# Antibody variants against the copper homeostasis protein CutC homolog

Target, copper homeostasis protein CutC homolog from Eumetazoa: MEVCVDSVQSAINAQAGGASRVELCSNLMEGGTTPSIGLLRVIKSQITIPVFVMIRSRGGDFCYNDLEMEVMKEDLLALKRAGADGFVFGVLTQDGEVNAAACQSLLDIARPCPVTFHRGNNIII

Starting Fv, numbered sequentially along each chain: VH: EVQLVESGGGVVQPGGSLRLSCAASGFTFDDYRMHWVRQAPGKGLEWVSVINGDPDYKYYADSVKGRFSISRDDSKNSLYLQMNSLRTEDTALYYCAKLTDSAIVDDDDYIDGLDVWGQGTTVTVSS VL: QSVLTQPPSASGTPGQRVTISCSGSSSKILGSYVNWYQQLPGTAPKLLIYSNNRRASGVPDRFSGSKSGTSASLAISGLQSEDEADYYCAARGPGNRWVFGGGTKLTVL

Folding the sequences together gives this model.
């Protein structure tokens, strides 16, 4: 049972309500973007269930340009090193297909952390 | 092969200091959180400390906080534990351990556990 | 903080099924995934079960884990003499720390 959260209190409530892990983002009401390291750090101090971090440089589609991809890579590395338990992301081509090369570049940085691809059944708003 | 080798244990008097080392090989050391776990003679396992890939993120068991300092030198693939103000209850076999590699997880589970352990180094604190 | 409680000992005869329990004093600790470690005499601990019920590589299928509410269990079916060891449950604490149970010494009679 996974719960999407964008605040410290929501993460605490999710665990108290029986969640087995949380998916952390910022601006969940806007579809969710990459959260701050500060938010991750405080949440990890308060809950014991795993915290998977969304890597998403902006709202909108999942077709990121090179600079947006650079932001995502830098954020992923920083959040991994700060103690994230795993990550959530997805990258698409303009045709709506999975961008395998871009996803692989993020996976390479995420190692050894587990990754959940961004899918409808993993988004709870 | 993935290997962790602890060293630096010994016999010290209460109030003394020791520095433990853990030499890592066979994996990309920079990528992993590293842990110290100890086991007093005839007793169970006690988690002692963790250091993340970013070494500014360090955590300690309450029993050692303020006395022990964990550090890492990624250029030497090495983990350290500086132990100060040692007490007799710190007498134990000290292990270093690393987190499991993980696979892509859809909904069910993720791998989280200490899957590689060293053989430990013995610290004895006695008068 | 929350403590993981295990019986200090368990025993069985070869071929029997033995269950080792693990309970938390707080639902916060056992609200997360539970691991089990096996420690054979004179050796380092070995990850046996992760994520409540998944066997680590090379672990025979006679070892199984389960979790219900604030309680977790390790079951060993078809007990063998080489299963004589100490067994520890473990769970995540706040931050990136681990919490271990007190351990259970399993004796094979």
């Amino acid at each position: 049972m996974e719960v999407c959260v964008d605040s410290v209190q929501s993460a605490i409530n999710a665990q108290a309500g029986g969640a087995s892990r949380v998916e952390l983002c910022s601006n969940l009401m806007e579809g969710g973007t990459t959260p701050s390291i500060g938010l991750l750090r405080v949440i990890k101090s308060q809950i014991t269930i795993p915290v998977f971090v969304m890597i998403r440089s902006r709202g909108g589609d999942f077709c990121y340009n090179d600079l947006e991809m650079e932001v995502m890579k830098e954020d992923l590395l920083a959040l991994k090193r700060a103690g994230a338990d795993g990550f959530v992301f997805g990258v698409l081509t303009q045709d709506g297909e999975v961008n395998a090369a871009a996803c692989q570049s993020l996976l390479d940085i995420a190692r050894p952390c587990p990754v959940t691809f961004h899918r409808g059944n993993n988004i709870i708003i | 092969e993935v290997q962790l080798v602890e060293s630096g244990g010994g016999v010290v008097q209460p109030g003394g200091s020791l520095r433990l080392s853990c030499a890592a090989s066979g994996f990309t050391f920079d990528d992993y959180r590293m842990h110290w776990v100890r086991q007093a003679p005839g007793k169970g396992l006690e988690w002692v400390s963790v250091i993340n890939g970013d070494p500014d993120y360090k955590y300690y068991a309450d029993s050692v906080k303020g006395r022990f300092s964990i550090s890492r030198d990624d250029s030497k693939n090495s983990l350290y534990l500086q132990m100060n103000s040692l007490r007799t209850e710190d007498t134990a076999l000290y292990y270093c351990a690393k987190l499991t590699d993980s696979a892509i997880v859809d909904d069910d589970d993720y791998i989280d556990g200490l899957d590689v352990w060293g053989q430990g180094t013995t610290v004895t604190v006695s008068s | 903080q929350s403590v993981l409680t295990q019986p200090p000992s368990a025993s069985g005869t070869p071929g029997q099924r033995v269950t080792i329990s693990c309970s938390g004093s707080s639902s916060k600790i056992l609200g997360s995934y539970v691991n089990w470690y096996q420690q054979l005499p004179g050796t380092a601990p070995k990850l046996l079960i992760y994520s409540n019920n998944r066997r680590a590589s090379g672990v025979p299928d006679r070892f199984s884990g389960s979790k219900s509410g604030t309680s977790a269990s390790l079951a060993i079916s078809g007990l063998q003499s080489e299963d004589e060891a100490d067994y520890y449950c473990a769970a995540r604490g706040p931050g990136n720390r681990w919490v271990f149970g007190g351990g259970t010494k399993l004796t094979v009679l």

All structures and binding effects here are model predictions, not experimental findings.

## 1. CDR-H1 and CDR-H2

Once VH R33->H/N52->S/Y57->D is made, the predicted interaction with the target is severely undermined. VH R33 forms a salt bridge with target D85 and a hydrogen bond to the G83 backbone, and histidine keeps neither. The VH Y57 ring lies against target R41 and A82, whereas aspartate only grazes the surface. At VH 52, serine shifts a backbone hydrogen bond from target A82 to R81. The lost charge pair and ring plausibly both matter, and the starting design is kept.

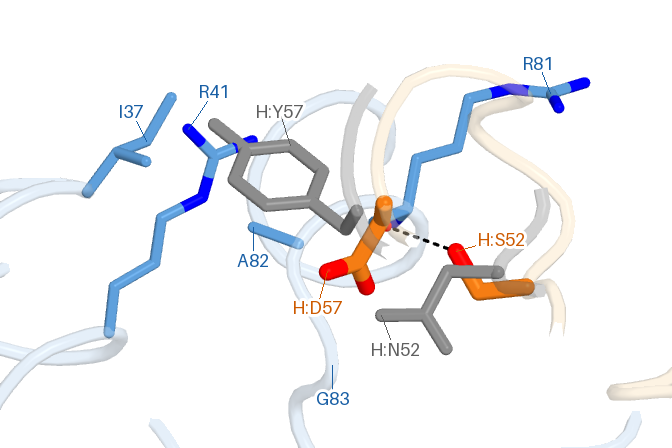
VH Y57->D and N52->S near target R41, R81 and A82, with old side chains gray, new ones orange and target residues blue. Throughout, dashed lines are the polar contacts of just the one model drawn; the text counts only contacts that most of the models share.

## 2. CDR-H3 and CDR-L1

The complex bearing VH D106->L/VL S32->I is likely no tighter or looser than the starting one. Leucine gives up the salt bridge from VH D106 to target R119. Isoleucine cannot make the hydrogen bond from VL S32 to the target T48 backbone, but rests against S20 and I49, while nearby VL K28 loses its hydrogen bonds. New packing may offset the polar losses. Neither change is retained.

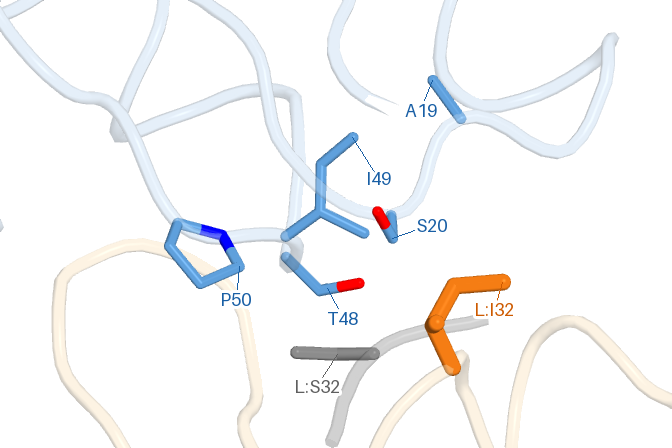
VL S32->I beside target S20, T48 and I49.

## 3. CDR-H3 and CDR-L3

With VH Y110->D/VL R92->K/N96->M in place, predicted binding falls sharply. VH Y110 covers a hydrophobic patch of target P50, F52 and P114, of which the small, charged aspartate reaches only P50. Lysine at VL 92 preserves the salt bridge to target D85, while methionine at VL 96 replaces a hydrogen bond to K44 with packing. Uncovering the patch is a likely cost, though it is not tested alone.

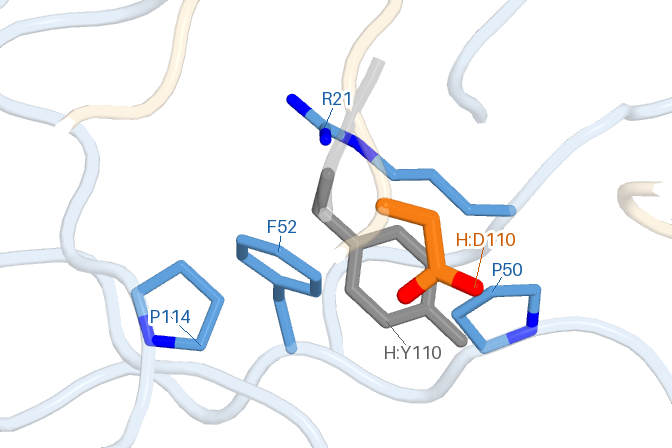
VH Y110->D at target P50, F52 and P114.

## 4. CDR-H1, CDR-H3 and CDR-L3

Once VH R33->L/S102->A/VL N96->G is made, the modelled interaction is greatly weakened. The mutant cannot be placed reliably on the target, so its contacts are unknown. Chemically, the changes remove the charge that pairs with target D85, the hydroxyl that bonds to the P112 backbone and the amide that bonds to K44. Their combined loss may be too much.

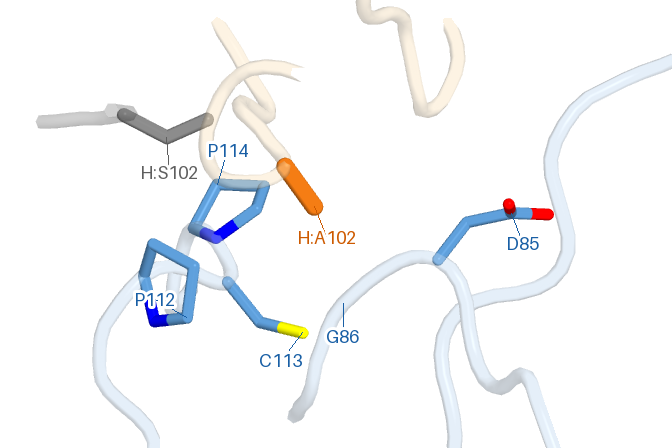
VH S102->A near target P112 and P114, with the mutant overlaid on the earlier design's pose.

## 5. CDR-H1, CDR-H3 and CDR-L1

The complex bearing VH R33->Y/D107->T/VL I29->L is likely far looser than the starting one, and its binding geometry is again uncertain. Tyrosine cannot form the salt bridge with target D85. Threonine removes a negative charge close to target E2, which would ordinarily help, and VL I29 only brushes T48 to begin with. These contacts do not establish which change is responsible.

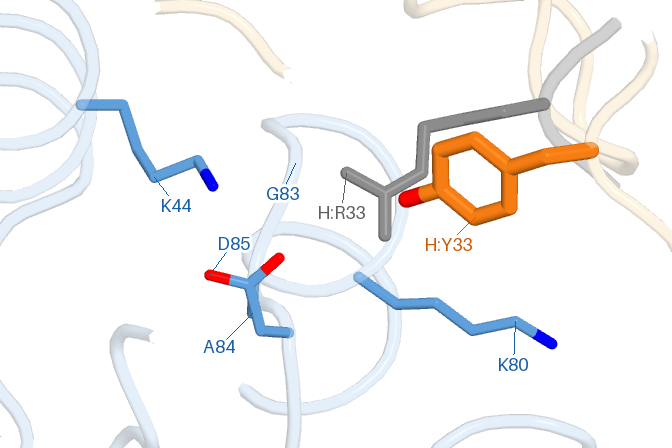
VH R33->Y near target K44, G83 and D85.

## 6. CDR-L3

With VL G93->E/G95->N in place, predicted binding rises. Asparagine at VL 95 keeps the main-chain hydrogen bond to target K44, and additionally lies against S45 and bonds to its backbone. A small amide seems suited to this helix end, where backbone groups are accessible. Glutamate at VL 93, like glycine, scarcely reaches target T48. Although VL K28 loses its hydrogen bonds, this mutant becomes the best design so far, and both changes carry forward.

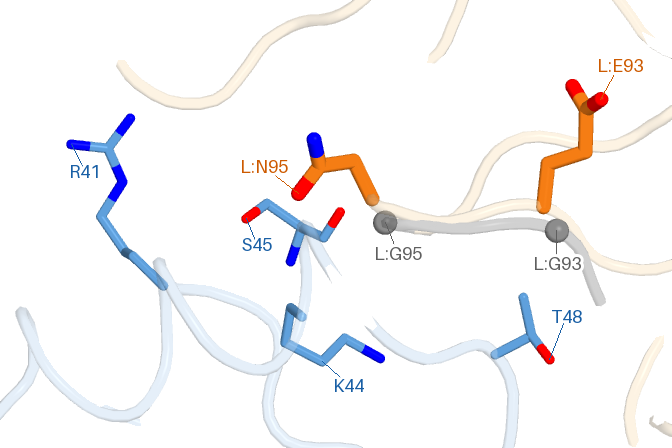
VL G95->N and G93->E beside target K44, S45 and T48.

## 7. CDR-H1 and CDR-H2

Once VH D31->S/N52->S is made, the predicted interaction is weakened. Serine at VH 31 reduces a salt bridge and packing with target K80 to a hydrogen bond. Serine at VH 52 loses the asparagine's bond to the target A82 backbone. Both shorter side chains appear to engage this helix less well, and both are discarded.

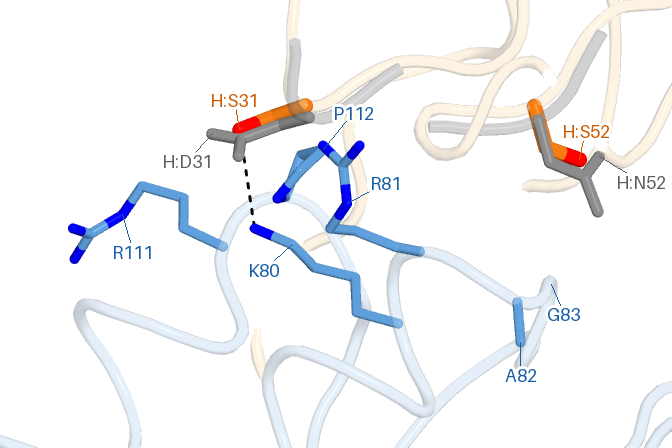
VH D31->S and N52->S near target K80, R81 and A82.

## 8. CDR-H3 and CDR-L3

The complex bearing VH S102->G/VL N96->D/W98->R is likely tighter than with the best design so far. VH S102 by now only skims target P112 and P114, whereas glycine makes a main-chain hydrogen bond to P112, perhaps through added flexibility. Aspartate at VL 96 loses the hydrogen bond to target K44, and VL 98 has no lasting contact before or after. Elsewhere, VH R33 and N52 gain bonds to the backbones of target A84 and K80, while VH Y57 leaves R41. The gain cannot be assigned to one change, and all three are kept.

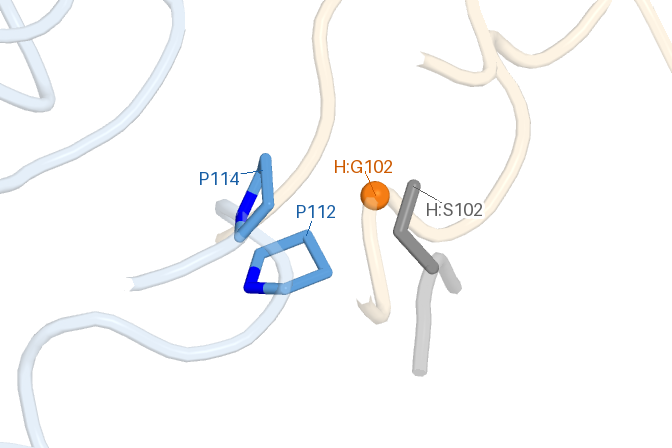
VH S102->G beside target P112 and P114.

## 9. CDR-H2 and CDR-H3

With VH D54->F/G102->R/I104->L in place, predicted binding falls. Phenylalanine still touches target R81 but forfeits the salt bridge from VH D54 to R41 and its main-chain bond to R81. Arginine at VH 102 trades the bond to target P112 for a salt bridge with D85, and leucine at VH 104 gains packing against R21, F52 and P114. These gains apparently do not repay the losses, which include an acid facing an arginine-rich surface.

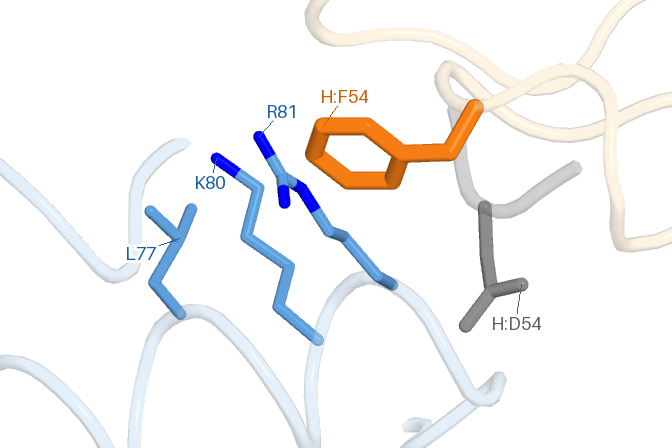
VH D54->F near target K80 and R81, with the previous binder overlaid on the new pose.

## 10. CDR-H2 and CDR-H3

Once VH G53->L/G113->T is made, the predicted interaction is strengthened. Glycine at VH 53 hardly reaches target R81, but leucine lies against both K80 and R81, whose long aliphatic stems can accommodate a nonpolar neighbour. VH 113 stays out of steady contact, so any effect there is probably indirect. VL D96 now forms a salt bridge with target K44 and VH Y57 returns to R41, although VH R33 releases G83 and A84. This mutant becomes the best design so far.

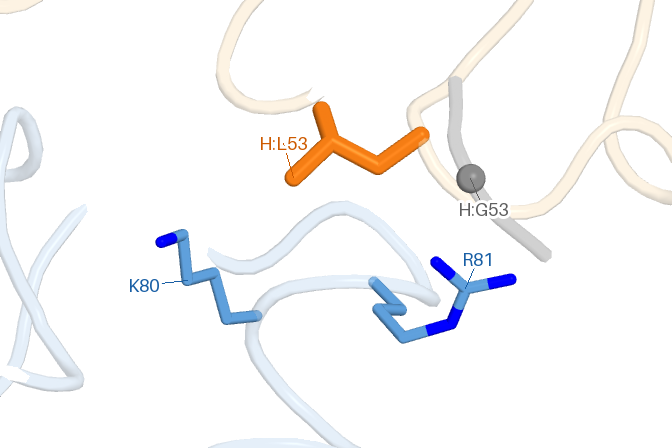
VH G53->L beside target K80 and R81.

## 11. CDR-H2 and CDR-H3

The complex bearing VH L53->F/D101->S/D107->E is likely looser than with the best design so far. Phenylalanine touches target K80 but not R81, while VH D31 loses its salt bridge to K80 and VH D54 its main-chain bond to R81. The rigid ring may disturb its neighbours. VH 101 remains marginal near target P112, and glutamate at VH 107 moves away from E2 with little new contact. Leucine stays.

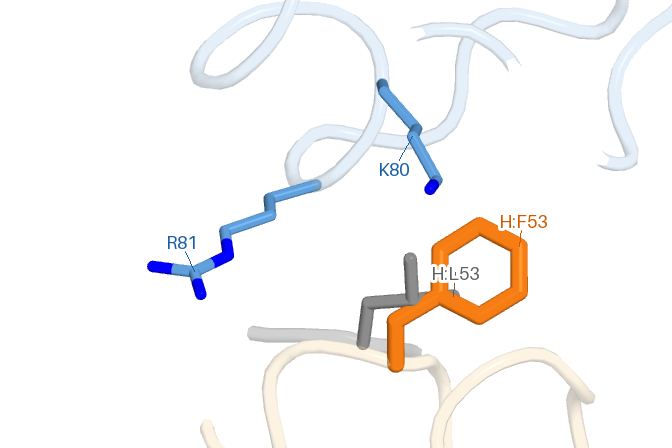
VH L53->F beside target K80 and R81.

## 12. CDR-H1 and CDR-H3

With VH R33->Y/Y110->D in place, predicted binding falls. Tyrosine at VH 33 loses the salt bridge to target D85 and only grazes G83. Aspartate at VH 110 still meets target P50 and F52, but no longer D85 or P114. As in mutant 3, an acid seems a poor substitute for the ring on this largely nonpolar patch.

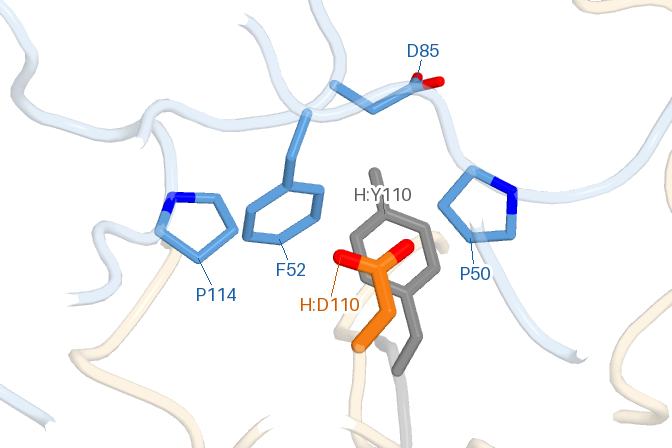
VH Y110->D at target P50, F52, D85 and P114.

## 13. CDR-H2 and CDR-H3

Once VH Y59->F/G102->S/A103->D is made, the predicted interaction is essentially preserved. Phenylalanine exchanges the hydrogen bond from VH Y59 to target R41 for packing, and VL N95 picks up a bond to that arginine, possibly compensating. VH 102 and 103 only skim target P114 before and after, so glycine at 102 appears dispensable at this stage. The best design so far is unchanged.

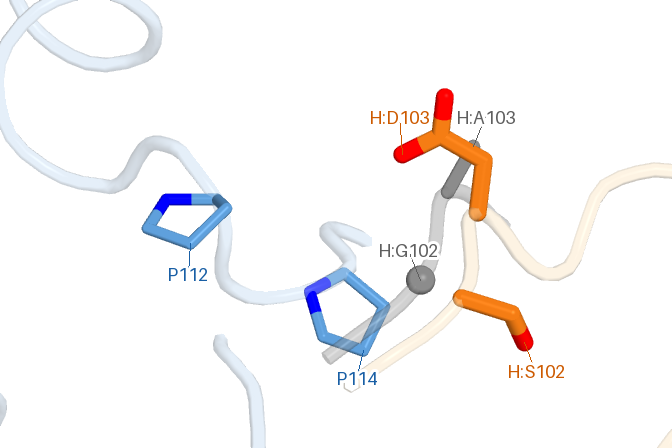
VH A103->D and G102->S near target P112 and P114.

## 14. CDR-H1 and CDR-H3

The complex bearing VH R33->Y/I104->L is likely about as tight as with the best design so far. The salt bridge to target D85 is lost again, but so is the unfavourable proximity of VH R33 to K44. Leucine at VH 104 settles against target R21 and F52, where isoleucine only brushes P114. Arginine at VH 33 is thus replaceable here, perhaps because of this added packing. Comparison with mutant 12 suggests that tyrosine at VH 33 combines better with I104->L than with Y110->D. Neither change is adopted.

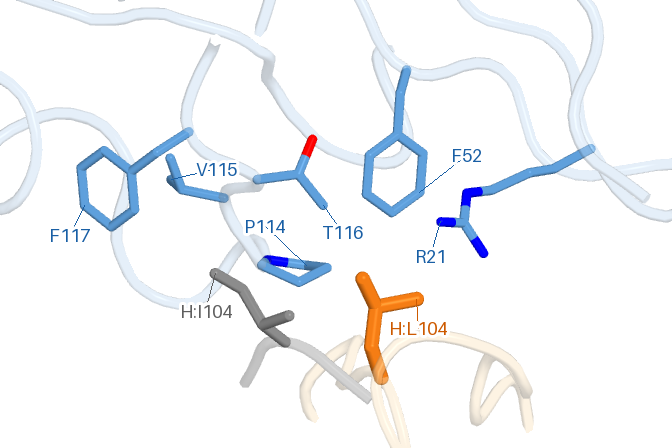
VH I104->L near target R21, F52 and P114.

## 15. CDR-H2 and CDR-L3

With VH P55->M/VL N95->K in place, predicted binding falls steeply. Lysine at VL 95 keeps the main-chain bond to target K44 and contact with S45, but loses the hydrogen bond to the S45 backbone. Methionine at VH 55 loses a marginal contact with target R81. Such modest differences do not explain so large a drop. Positive charge near target R41 and K44, or loss of a proline that may shape CDR-H2, could contribute.

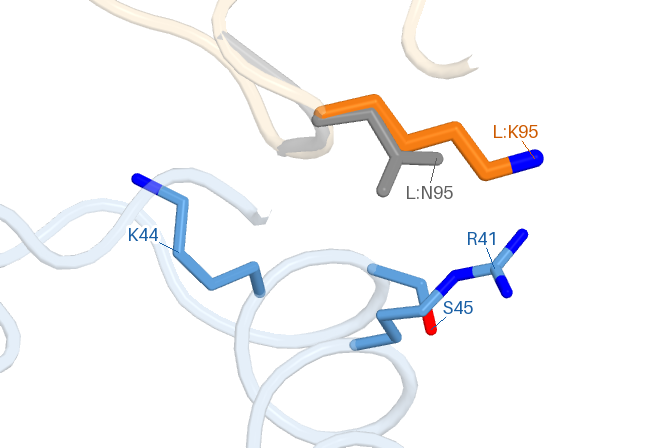
VL N95->K beside target R41, K44 and S45.

## 16. CDR-H2, CDR-H3 and CDR-L1

Once VH Y57->A/D106->E/VL K28->R is made, the predicted interaction is weakened. Alanine cannot reach target R41 and A82 as the tyrosine ring does. Arginine at VL 28 loses the lysine's hydrogen bonds with target Q46 and T48, and VH 106 has no persistent contact as either acid. A new salt bridge from VH D54 to target R41 apparently fails to compensate, and the changes are dropped.

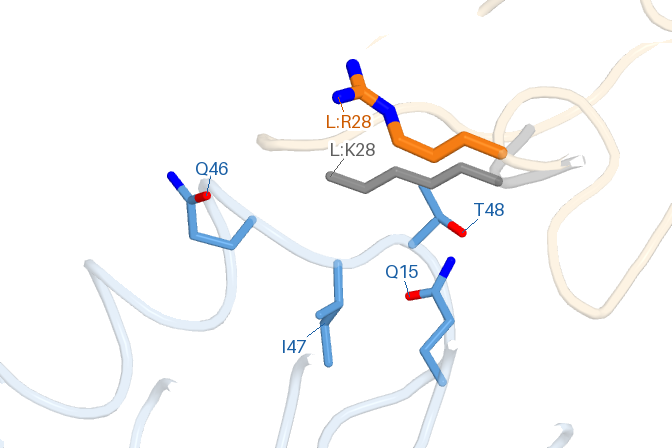
VL K28->R near target Q15, Q46 and T48.

## What the predictions favor

The best design overall is mutant 10, which carries VH G53->L/S102->G/G113->T and VL G93->E/G95->N/N96->D/W98->R. It is predicted to bind far better than the starting design, with a confidently modelled interface.

Final sequence: VH: EVQLVESGGGVVQPGGSLRLSCAASGFTFDDYRMHWVRQAPGKGLEWVSVINLDPDYKYYADSVKGRFSISRDDSKNSLYLQMNSLRTEDTALYYCAKLTDGAIVDDDDYIDTLDVWGQGTTVTVSS VL: QSVLTQPPSASGTPGQRVTISCSGSSSKILGSYVNWYQQLPGTAPKLLIYSNNRRASGVPDRFSGSKSGTSASLAISGLQSEDEADYYCAAREPNDRRVFGGGTKLTVL

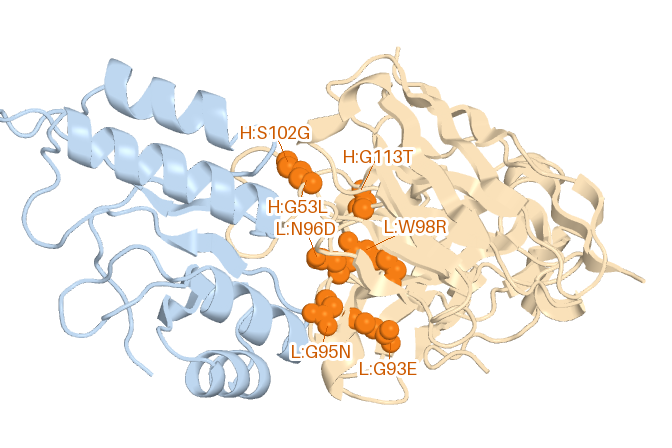
The final complex, with the target pale blue, the binder pale orange and side chains that differ from the start as orange spheres.

Because every mutant combines changes, preferences at single positions remain inferences. Along the basic surface of target R41, K80 and R81, the predictions favor acids at VH 31 and 54, leucine at VH 53, asparagine at VH 52 and an aromatic ring at VH 57. The hydrophobic patch of target P50, F52 and P114 favors tyrosine at VH 110. Target D85 pairs with positive side chains at VL 92 and VH 33, although the latter can be replaced in some contexts. Around target K44 to T48, the favored residues are asparagine at VL 95, aspartate at VL 96 and lysine at VL 28.

The predictions argue against replacing the rings at VH 57 and 110 with small or acidic residues, putting phenylalanine at VH 53 or 54, and shortening VH 31 and 52 to serine. Introducing lysine at VL 95 together with removing the proline at VH 55 is also best avoided.